Researcher: The target is tRNA-uridine aminocarboxypropyltransferase, with this sequence: MTFSPNAVARLRDEREEESTKPYLSRGSRAPRCPTCRVIASHCLCRWRPQVSTRAGVCLIMTKKEVFKPSNTGWLIADVVSDNFAFIWSRTETDPALLELLADPQWQPYLVFPGEYVEPRRVTHTVQAESGKRPLFILLDATWTEARKIFRKSPHFDRFPILSLLPEKLSRYRLRRSTRSEHLCTAEVASLCLDLAGDTQASTALDAYFDVFSQHYLDARNQLPMNESSAAHHELGVFCKRPSPESLSID

The starting minibinder is: DDSPYEQGNLGFFVLYRYFKRLRKRVKRKGRRATREELEEYRGLRETLKRSAEFQLEELAEEEQ

This is the structural model for those sequences.
């Protein structure tokens, strides 16, 4: 089965071509799936969901984050069909990013804590006016890096800040009964999608993250792969096996 | 030494700051803290602890 790489996967492939570093883990480590980057015995590629989204996502990533096996930005990019990803550079801004931000179909929102921003710029809701679709700009980086990106990226200054309420993130996190030990950008994205009215995509992303987390942690802990959990059943609703018609498209 | 709090992402940092405010409120209220506040406090404490442990284990695996 062939797949179409999402923007995060394409970004990762481009950076590997520019690097002289080997792609393979050291000889003492199990090989990883080239697509999902989970240890190959626990590959989750067959669980890739297919859903419609009105919102778009633009991931601003550090180089380190792009290659991190526990990164969840690529999960977001798998769920949201209009996905974009860029490596942040203090000195050079990708012209494609500037073109995206200027595209009138989008209403960009920079997702960031509101307490660090002038209150007039802050919103806690998503409004799609004049036929525009929301574009969520997500900083897929450490907090320290995200603050630097925020401060050093004047091309984001004109956009509203979408500030997720901490109490809402807390209730979201505590309500989930999964074995998620990894706090991640995907959880922020799920709440953004829900605020935008993309509730099917939000539900799919929640289940996709839970399945990823289980596969990732089971592999790390040398446990057998389990594909029968509640999260797998929930995600399965969104996982359409290719029909002959779908495969014939390309 | 990189602290998990410095190496945590945006979501981790937001929850960590909220946890500190919640802890202060629960401590101030003492016996007047609601069951819901106490459950949230304890749940967030466990969540943040597990996430920090995950980050440390990930760093240890990279060194090996």
């Amino acid at each position: 089965m062939t797949f179409s790489p999402n923007a995060v996967a394409r970004l990762r492939d481009e950076r590997e071509e520019e690097s002289t570093k080997p792609y393979l883990s050291r000889g003492s480590r199990a090989p990883r799936c080239p697509t999902c980057r989970v240890i190959a015995s626990h590959c989750l590629c067959r669980w890739r969901p297919q859903v419609s989204t009105r919102a778009g996502v633009c991931l601003i990533m550090t180089k380190k984050e792009v290659f991190k096996p526990s990164n969840t930005g690529w999960l977001i990019a798998d769920v949201v069909s209009d996905n974009f990803a860029f490596i942040w550079s203090r000195t050079e801004t990708d012209p494609a990013l500037l073109e995206l931000l200027a595209d009138p179909q989008w209403q960009p929102y920079l997702v960031f804590p509101g307490e660090y921003v002038e209150p007039r710029r802050v919103t806690h809701t998503v409004q799609a006016e004049s036929g525009k679709r929301p574009l969520f700009i997500l900083l897929d980086a450490t907090w320290t890096e995200a603050r630097k990106i925020f401060r050093k990226s004047p091309h984001f200054d004109r956009f509203p800040i979408l500030s997720l309420l901490p109490e809402k993130l807390s209730r979201y996190r505590l309500r989930r009964s999964t074995r998620s030990e990894h706090l991640c950008t995907a959880e922020v994205a799920s709440l953004c999608l829900d605020l935008a009215g993309d509730t099917q995509a939000s539900t799919a992303l929640d289940a996709y993250f839970d399945v990823f987390s289980q596969h990732y942690l089971d592999a790390r802990n040398q446990l057998p792969m389990n594909e029968s959990s509640a999260a797998h059943h929930e995600l399965g609703v969104f996982c359409k096996r290719p029909s002959p018609e779908s495969l014939s498209i390309d | 030494d990189d602290s998990p709090y410095e190496q945590g992402n945006l979501g981790f940092f937001v929850l960590y700051r909220y946890f500190k405010r919640l802890r202060k409120r629960v401590k101030r209220k003492g016996r007047r803290a609601t069951r819901e506040e106490l459950e949230e406090y304890r749940g967030l404490r466990e969540t943040l602890k597990r996430s920090a442990e995950f980050q440390l284990e990930e760093l240890a695996e990279e060194e090996q």

All structures and changes in binding discussed here are computed, not measured.

The first mutant combines p.Leu10Trp, p.Phe13Leu and p.Leu44Glu. What happens?

Modeller: The binder's Leu10 rests on the target's Pro113 and Trp143, Phe13 on its Tyr116 and Trp143, and Leu44 on its Ser170 and Leu174. Predicted binding is much weaker, and no reliable bound structure emerges. Crowding at position 10, lost aromatic surface at 13 or a charge beside the target's Leu174 could each contribute.

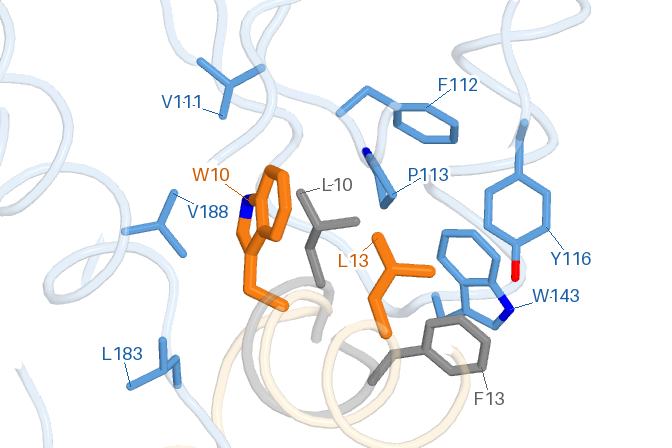
p.Leu10Trp and p.Phe13Leu near the target's Pro113, Tyr116 and Trp143, with old side chains gray, new ones orange and target residues blue. Here and below, any dashes link polar atoms that lie close in one sampled model; the description keeps to bonds found in a majority of the models.

Researcher: What about p.Leu15Phe, p.Ser51Pro and p.Phe54Tyr?

Modeller: The binder's Leu15 meets the target's Leu169, Ser170, Arg173 and Leu183, and Ser51 also touches that Leu183. Binder Phe54 lies among the target's Ser70, Glu181, His182, Tyr216, Leu217 and Arg220. This mutant is predicted to bind far worse, with no dependable placement. Proline may disrupt the binder's third helix, though its effect is not isolated.

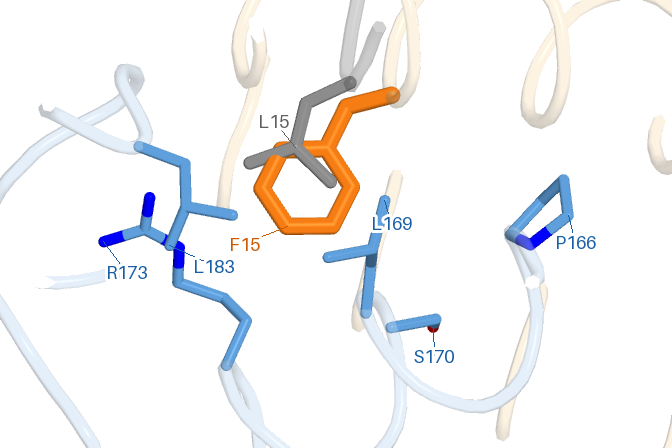
p.Leu15Phe beside the target's Leu169, Ser170, Arg173 and Leu183.

Researcher: And p.Phe12Ser alone?

Modeller: Phe12, in the binder's second helix, leans on the target's Leu183. Predicted binding is essentially unchanged. Serine keeps that contact, while binder Glu6 gains packing against the target's Trp143 and a backbone hydrogen bond with its Thr144. The ring seems dispensable, but the starting design remains the running best.

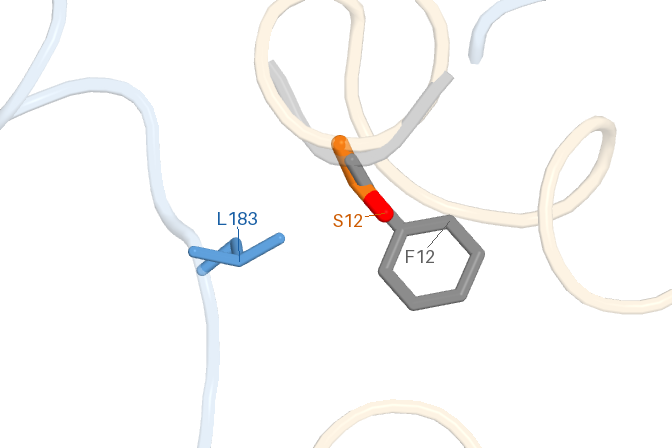
p.Phe12Ser next to the target's Leu183.

Researcher: How do p.Asn9Arg, p.Val14Thr and p.Glu40Arg fare together?

Modeller: Asn9, in a binder loop, hydrogen-bonds to the backbone of the target's Leu183 and touches its Cys184. Binder Val14 contacts the target's Pro166 and Leu169, and binder Glu40 hydrogen-bonds to the target's Ser170 and rests on its Leu174. The combination is predicted to weaken binding greatly, and the bound arrangement becomes uncertain. Arginine may be too long for the loop site, but added polarity at 14 or charge reversal at 40 could also matter.

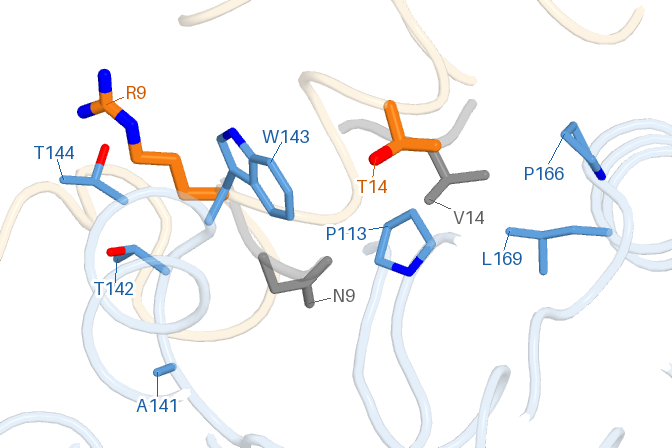
p.Asn9Arg and p.Val14Thr, laid onto the earlier design's pose, near the target's Trp143, Pro166 and Leu169.

Researcher: Take p.Tyr18Trp, p.Ser51Asn and p.Phe54Ile.

Modeller: The binder's Tyr18 covers the target's Pro166, Glu167 and Ser170. Binder Ser51 touches the target's Leu183, and binder Phe54 sits by the target's His182, Tyr216 and their neighbours. The mutant is predicted to bind much worse and has no trustworthy pose. Enlarging one ring and removing another may spoil the fit, though I cannot apportion the loss.

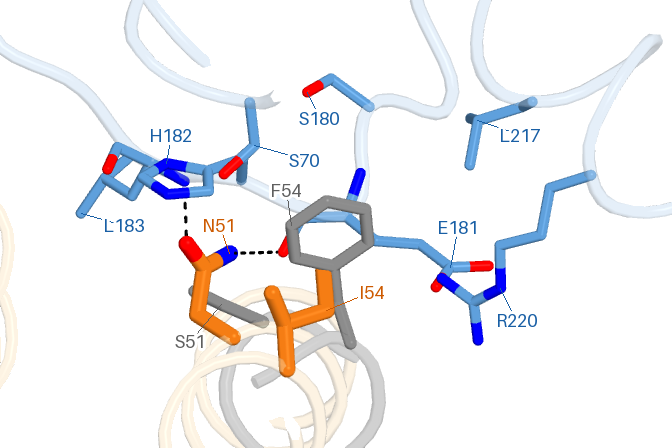
p.Phe54Ile and p.Ser51Asn near the target's Glu181, His182, Leu183 and Leu217.

Researcher: What follows from p.Phe13Leu, p.Arg17Trp and p.Glu57Gln?

Modeller: Binder Phe13 contacts the target's Tyr116 and Trp143, while binder Arg17 and Glu57 form salt bridges with the target's Glu115 and Arg220, respectively. Predicted binding is far weaker. Leu13 keeps only the target's Trp143, Trp17 settles against its Pro113, Tyr116 and Trp143, and Gln57 hardly reaches its Arg220. Binder Arg21 takes over the bridge to Glu115, but binder Leu10 loses Trp143. The rearranged packing around that target tryptophan may be the cost.

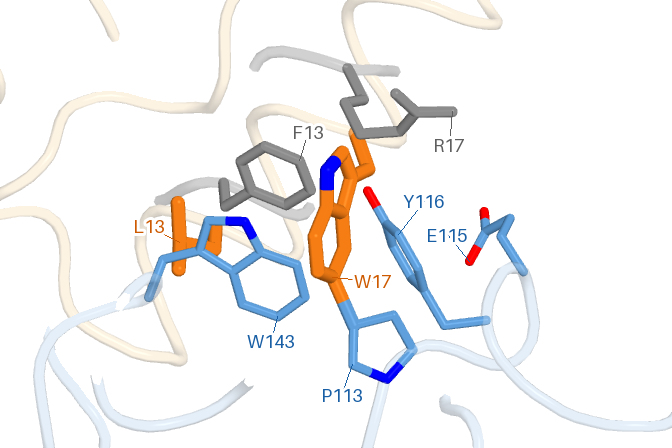
p.Arg17Trp and p.Phe13Leu by the target's Pro113, Glu115, Tyr116 and Trp143.

Researcher: What does p.Leu44Tyr do?

Modeller: Leu44, in the binder's third helix, lies against the target's Ser170 and Leu174. This mutation is predicted to weaken binding sharply, leaving no credible pose. Together with the earlier glutamate mutant, that suggests the site suits a moderately sized nonpolar side chain.

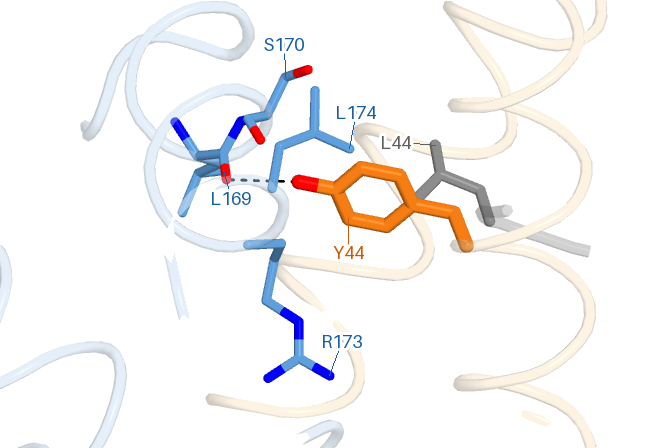
p.Leu44Tyr near the target's Ser170, Arg173 and Leu174.

Researcher: And p.Tyr18Val?

Modeller: The binder's tyrosine spans Pro166, Glu167 and Ser170 on a target helix. With valine, predicted binding is much weaker and the binder cannot be placed with confidence. A short, branched side chain probably cannot cover that surface, and valine is also less comfortable in a helix.

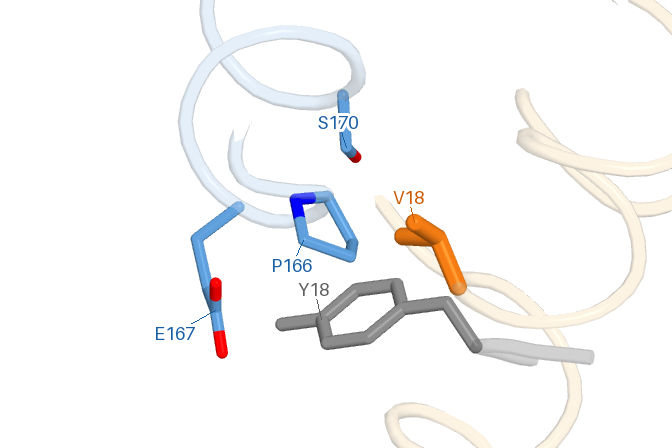
p.Tyr18Val opposite the target's Pro166, Glu167 and Ser170.

Researcher: How about p.Glu58Lys?

Modeller: The binder's Glu58 hydrogen-bonds to Ser70 in a target loop. The mutant is predicted to bind worse. Lysine still touches that serine but loses the hydrogen bond, and its positive charge may be unwelcome near the target's Lys68.

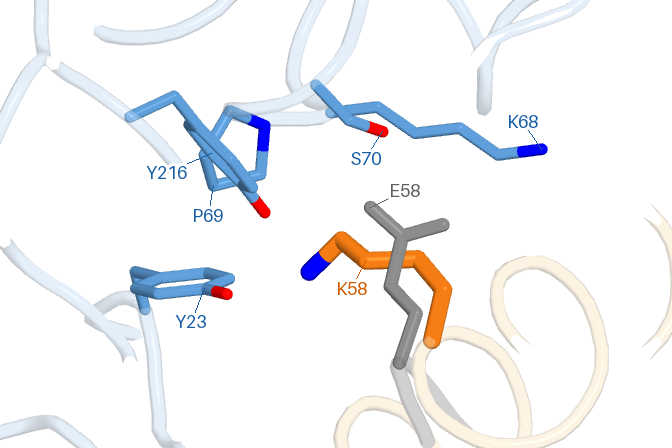
p.Glu58Lys near the target's Lys68, Ser70 and Tyr216.

Researcher: What happens with p.Gly11Trp?

Modeller: Gly11, in the binder's second helix, only grazes the target's Leu169 and Val188. Predicted binding is stronger, and this mutant becomes the running best. Tryptophan reaches the target's Val111, Phe112, Pro113, Leu169, Leu183 and Val188, apparently occupying a hydrophobic hollow that glycine leaves empty.

Its neighbours adjust. Binder Glu6 and Leu10 gain backbone hydrogen bonds with the target's Trp143 and Ala141, respectively, and binder Asn9 switches its hydrogen bond from the target's Leu183 to Thr185. Binder Phe13 and Val14 give up packing on the target's Tyr116 and Leu169, respectively.

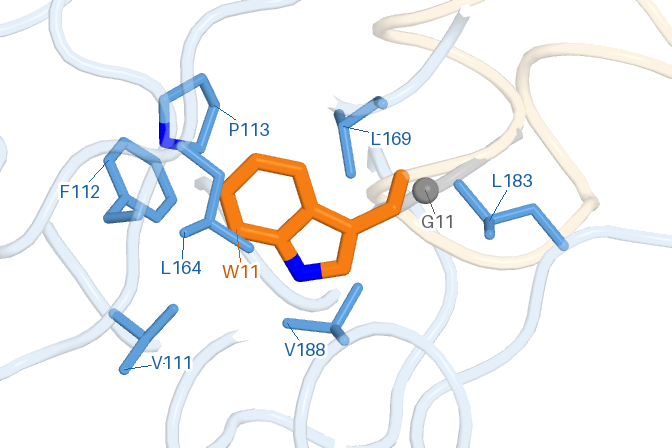
p.Gly11Trp among the target's Val111, Phe112, Pro113, Leu169, Leu183 and Val188.

Researcher: On that background, what about p.Glu40Tyr, p.Phe54Tyr and p.Glu61Gln?

Modeller: Binder Glu40 contacts the target's Ser170 and Leu174, binder Phe54 fills its site by the target's His182 and Tyr216, and binder Glu61 pairs with the target's Arg220. Predicted binding stays about level, so the running best stands. Tyr40 keeps the hydrogen bond to Ser170 and adds the target's Arg171. Tyr54 retains only the target's Glu181, His182 and Leu217, and Gln61 loses the salt bridge. However, binder Glu58 now pairs with Arg220, and binder Ser51 hydrogen-bonds to the target's Arg173. Gains and losses may cancel.

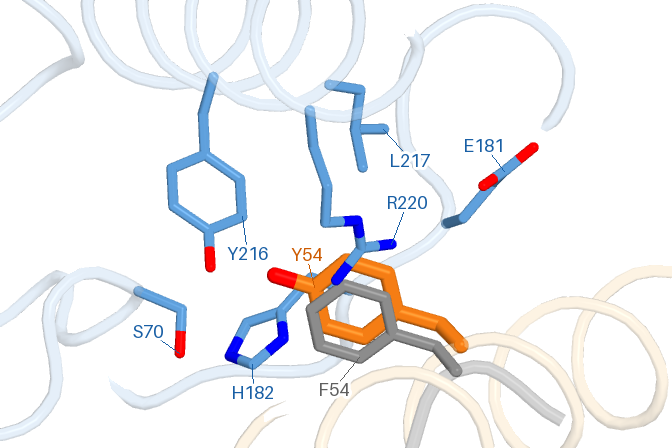
p.Phe54Tyr near the target's Glu181, His182, Tyr216, Leu217 and Arg220.

Researcher: And p.Gln7Glu, p.Gly8Leu and p.Arg17Met?

Modeller: Binder Gln7 brushes the target's Thr142, and binder Gly8 makes a backbone hydrogen bond with the target's Trp143. In the running best, binder Arg17 only skims the target's Tyr116. The set is predicted to strengthen binding, so all three mutations are carried forward. Glu7 hydrogen-bonds to the target's Thr144, Leu8 preserves the backbone bond, and Met17 stays peripheral. Binder Asn9 loses its bond to the target's Thr185. The new hydrogen bond or a less flexible loop could help, but no single mutation can take the credit.

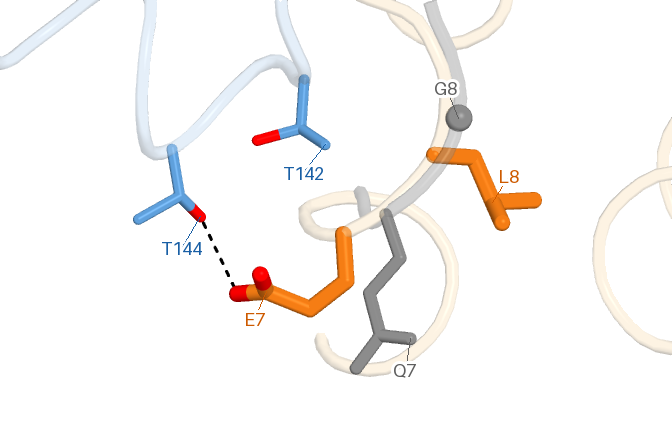
p.Gly8Leu and p.Gln7Glu beside the target's Thr142 and Thr144.

Researcher: What about p.Asn9Tyr?

Modeller: The binder's Asn9 now lightly touches the target's Ala141 to Trp143 and Leu183 to Thr185. This mutant is predicted to bind far worse, without a convincing pose. Hemmed in between those target segments, the position probably lacks room for a ring, which also fits the earlier arginine mutant.

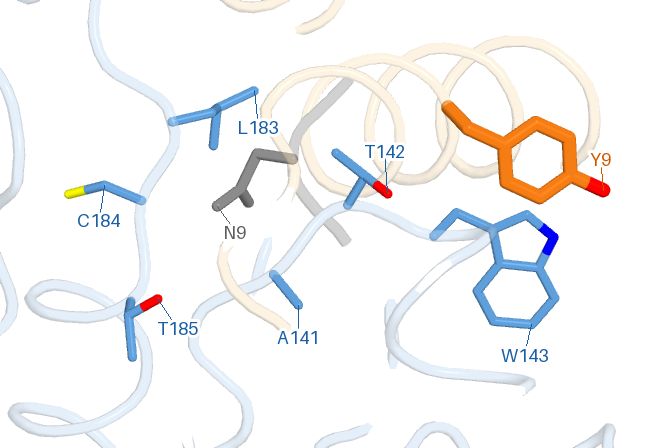
p.Asn9Tyr, laid onto the earlier design's pose, near the target's Ala141 to Trp143 and Leu183 to Thr185.

Researcher: How do p.Phe13Leu, p.Leu15Phe and p.Ser51Val fare?

Modeller: Binder Phe13 rests on the target's Trp143, and binder Leu15 on the target's Leu169, Ser170 and Leu183. Binder Ser51 now hydrogen-bonds to the backbone of the target's Glu181. Predicted binding is much weaker. Leu13 still meets Trp143, Phe15 adds the target's Arg173, and Val51 trades the hydrogen bond for packing on the target's Glu181 and Leu183. That lost bond may matter, but the contacts hardly explain so large a drop.

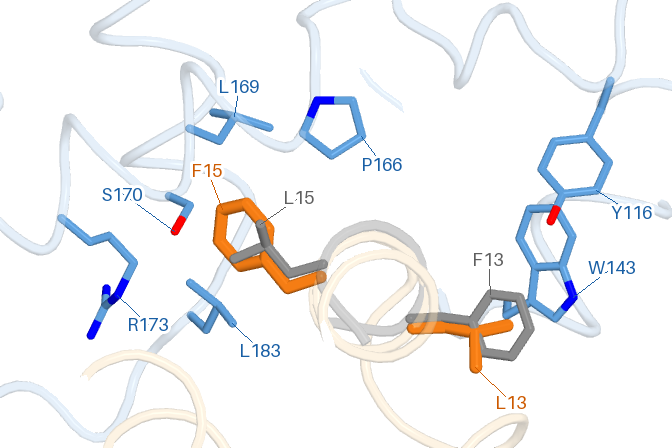
p.Leu15Phe and p.Phe13Leu near the target's Trp143, Leu169, Arg173 and Leu183.

Researcher: Consider p.Asn9Ser, p.Trp11Pro and p.Met17Lys.

Modeller: Binder Asn9 sits loosely between target segments, Trp11 occupies the hydrophobic hollow, and Met17 grazes the target's Tyr116. The mutant is predicted to bind about as well as the running best, which stays. Ser9 hydrogen-bonds to the backbone of the target's Leu183, Pro11 contacts the target's Leu183, Cys184 and Val188, and Lys17 remains marginal. Binder Val14 gains the target's Leu164, while binder Phe54 loses the target's Ser70. Proline is often tolerated near a helix's start, and its packing plus serine's bond may offset the missing tryptophan.

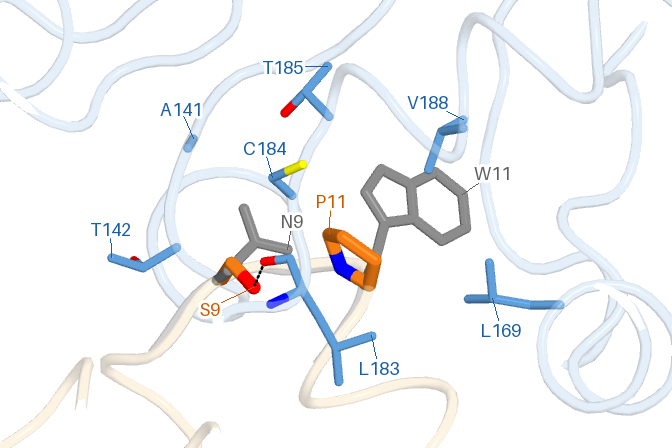
p.Trp11Pro and p.Asn9Ser by the target's Leu183, Cys184 and Val188.

Researcher: And p.Tyr18Phe, p.Glu57Gln and p.Gln64Leu?

Modeller: Binder Tyr18 covers the target's Pro166, Glu167 and Ser170, and binder Glu57 scarcely reaches the target's Arg220. The binder's terminal Gln64 touches and hydrogen-bonds to the target's Arg26. Predicted binding hardly changes, and the running best is kept. Phe18 covers the same residues, suggesting the ring matters more than the hydroxyl. Gln57 stays marginal, and Leu64 makes no lasting contact.

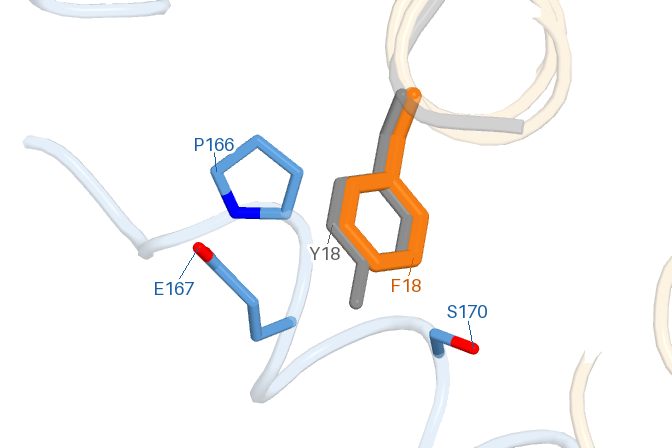
p.Tyr18Phe against the target's Pro166, Glu167 and Ser170.

Researcher: Which design is best overall?

Modeller: The one carrying p.Gln7Glu, p.Gly8Leu, p.Gly11Trp and p.Arg17Met. It is predicted to bind far better than the start, with a confidently modelled interface. Its sequence is: DDSPYEELNLWFFVLYMYFKRLRKRVKRKGRRATREELEEYRGLRETLKRSAEFQLEELAEEEQ

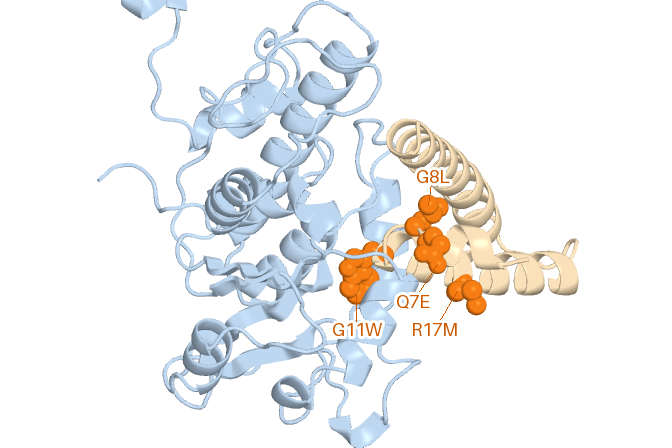
The final complex, with the target pale blue, the binder pale orange and side chains that differ from the start as orange spheres.

Researcher: What does this target want from a binder?

Modeller: The predictions favor a nonpolar face on the binder's second helix. Position 11 should pack into the hollow by the target's Val188, with tryptophan the clearest example. Leu10 and Phe13 meet the target's Trp143, Leu15 meets its Leu169 and Leu183, and tyrosine or phenylalanine at 18 covers its Pro166. Just before this helix, the favored design has backbone hydrogen bonds to the target's Trp143, Glu7 bonding to its Thr144, and a small polar residue at 9.

On the third helix, the predictions favor Leu44, a small hydrogen-bonding Ser51, an aromatic ring at 54, and Glu58 facing the target's Ser70. Binder positions 12, 57 and 64 appear more forgiving.

They disfavor bulk at 9, tyrosine at 44, valine at 18 and lysine at 58. Leucine at 13, phenylalanine at 15 and replacements of Ser51 also merit caution, though they appear only in combination with other mutations.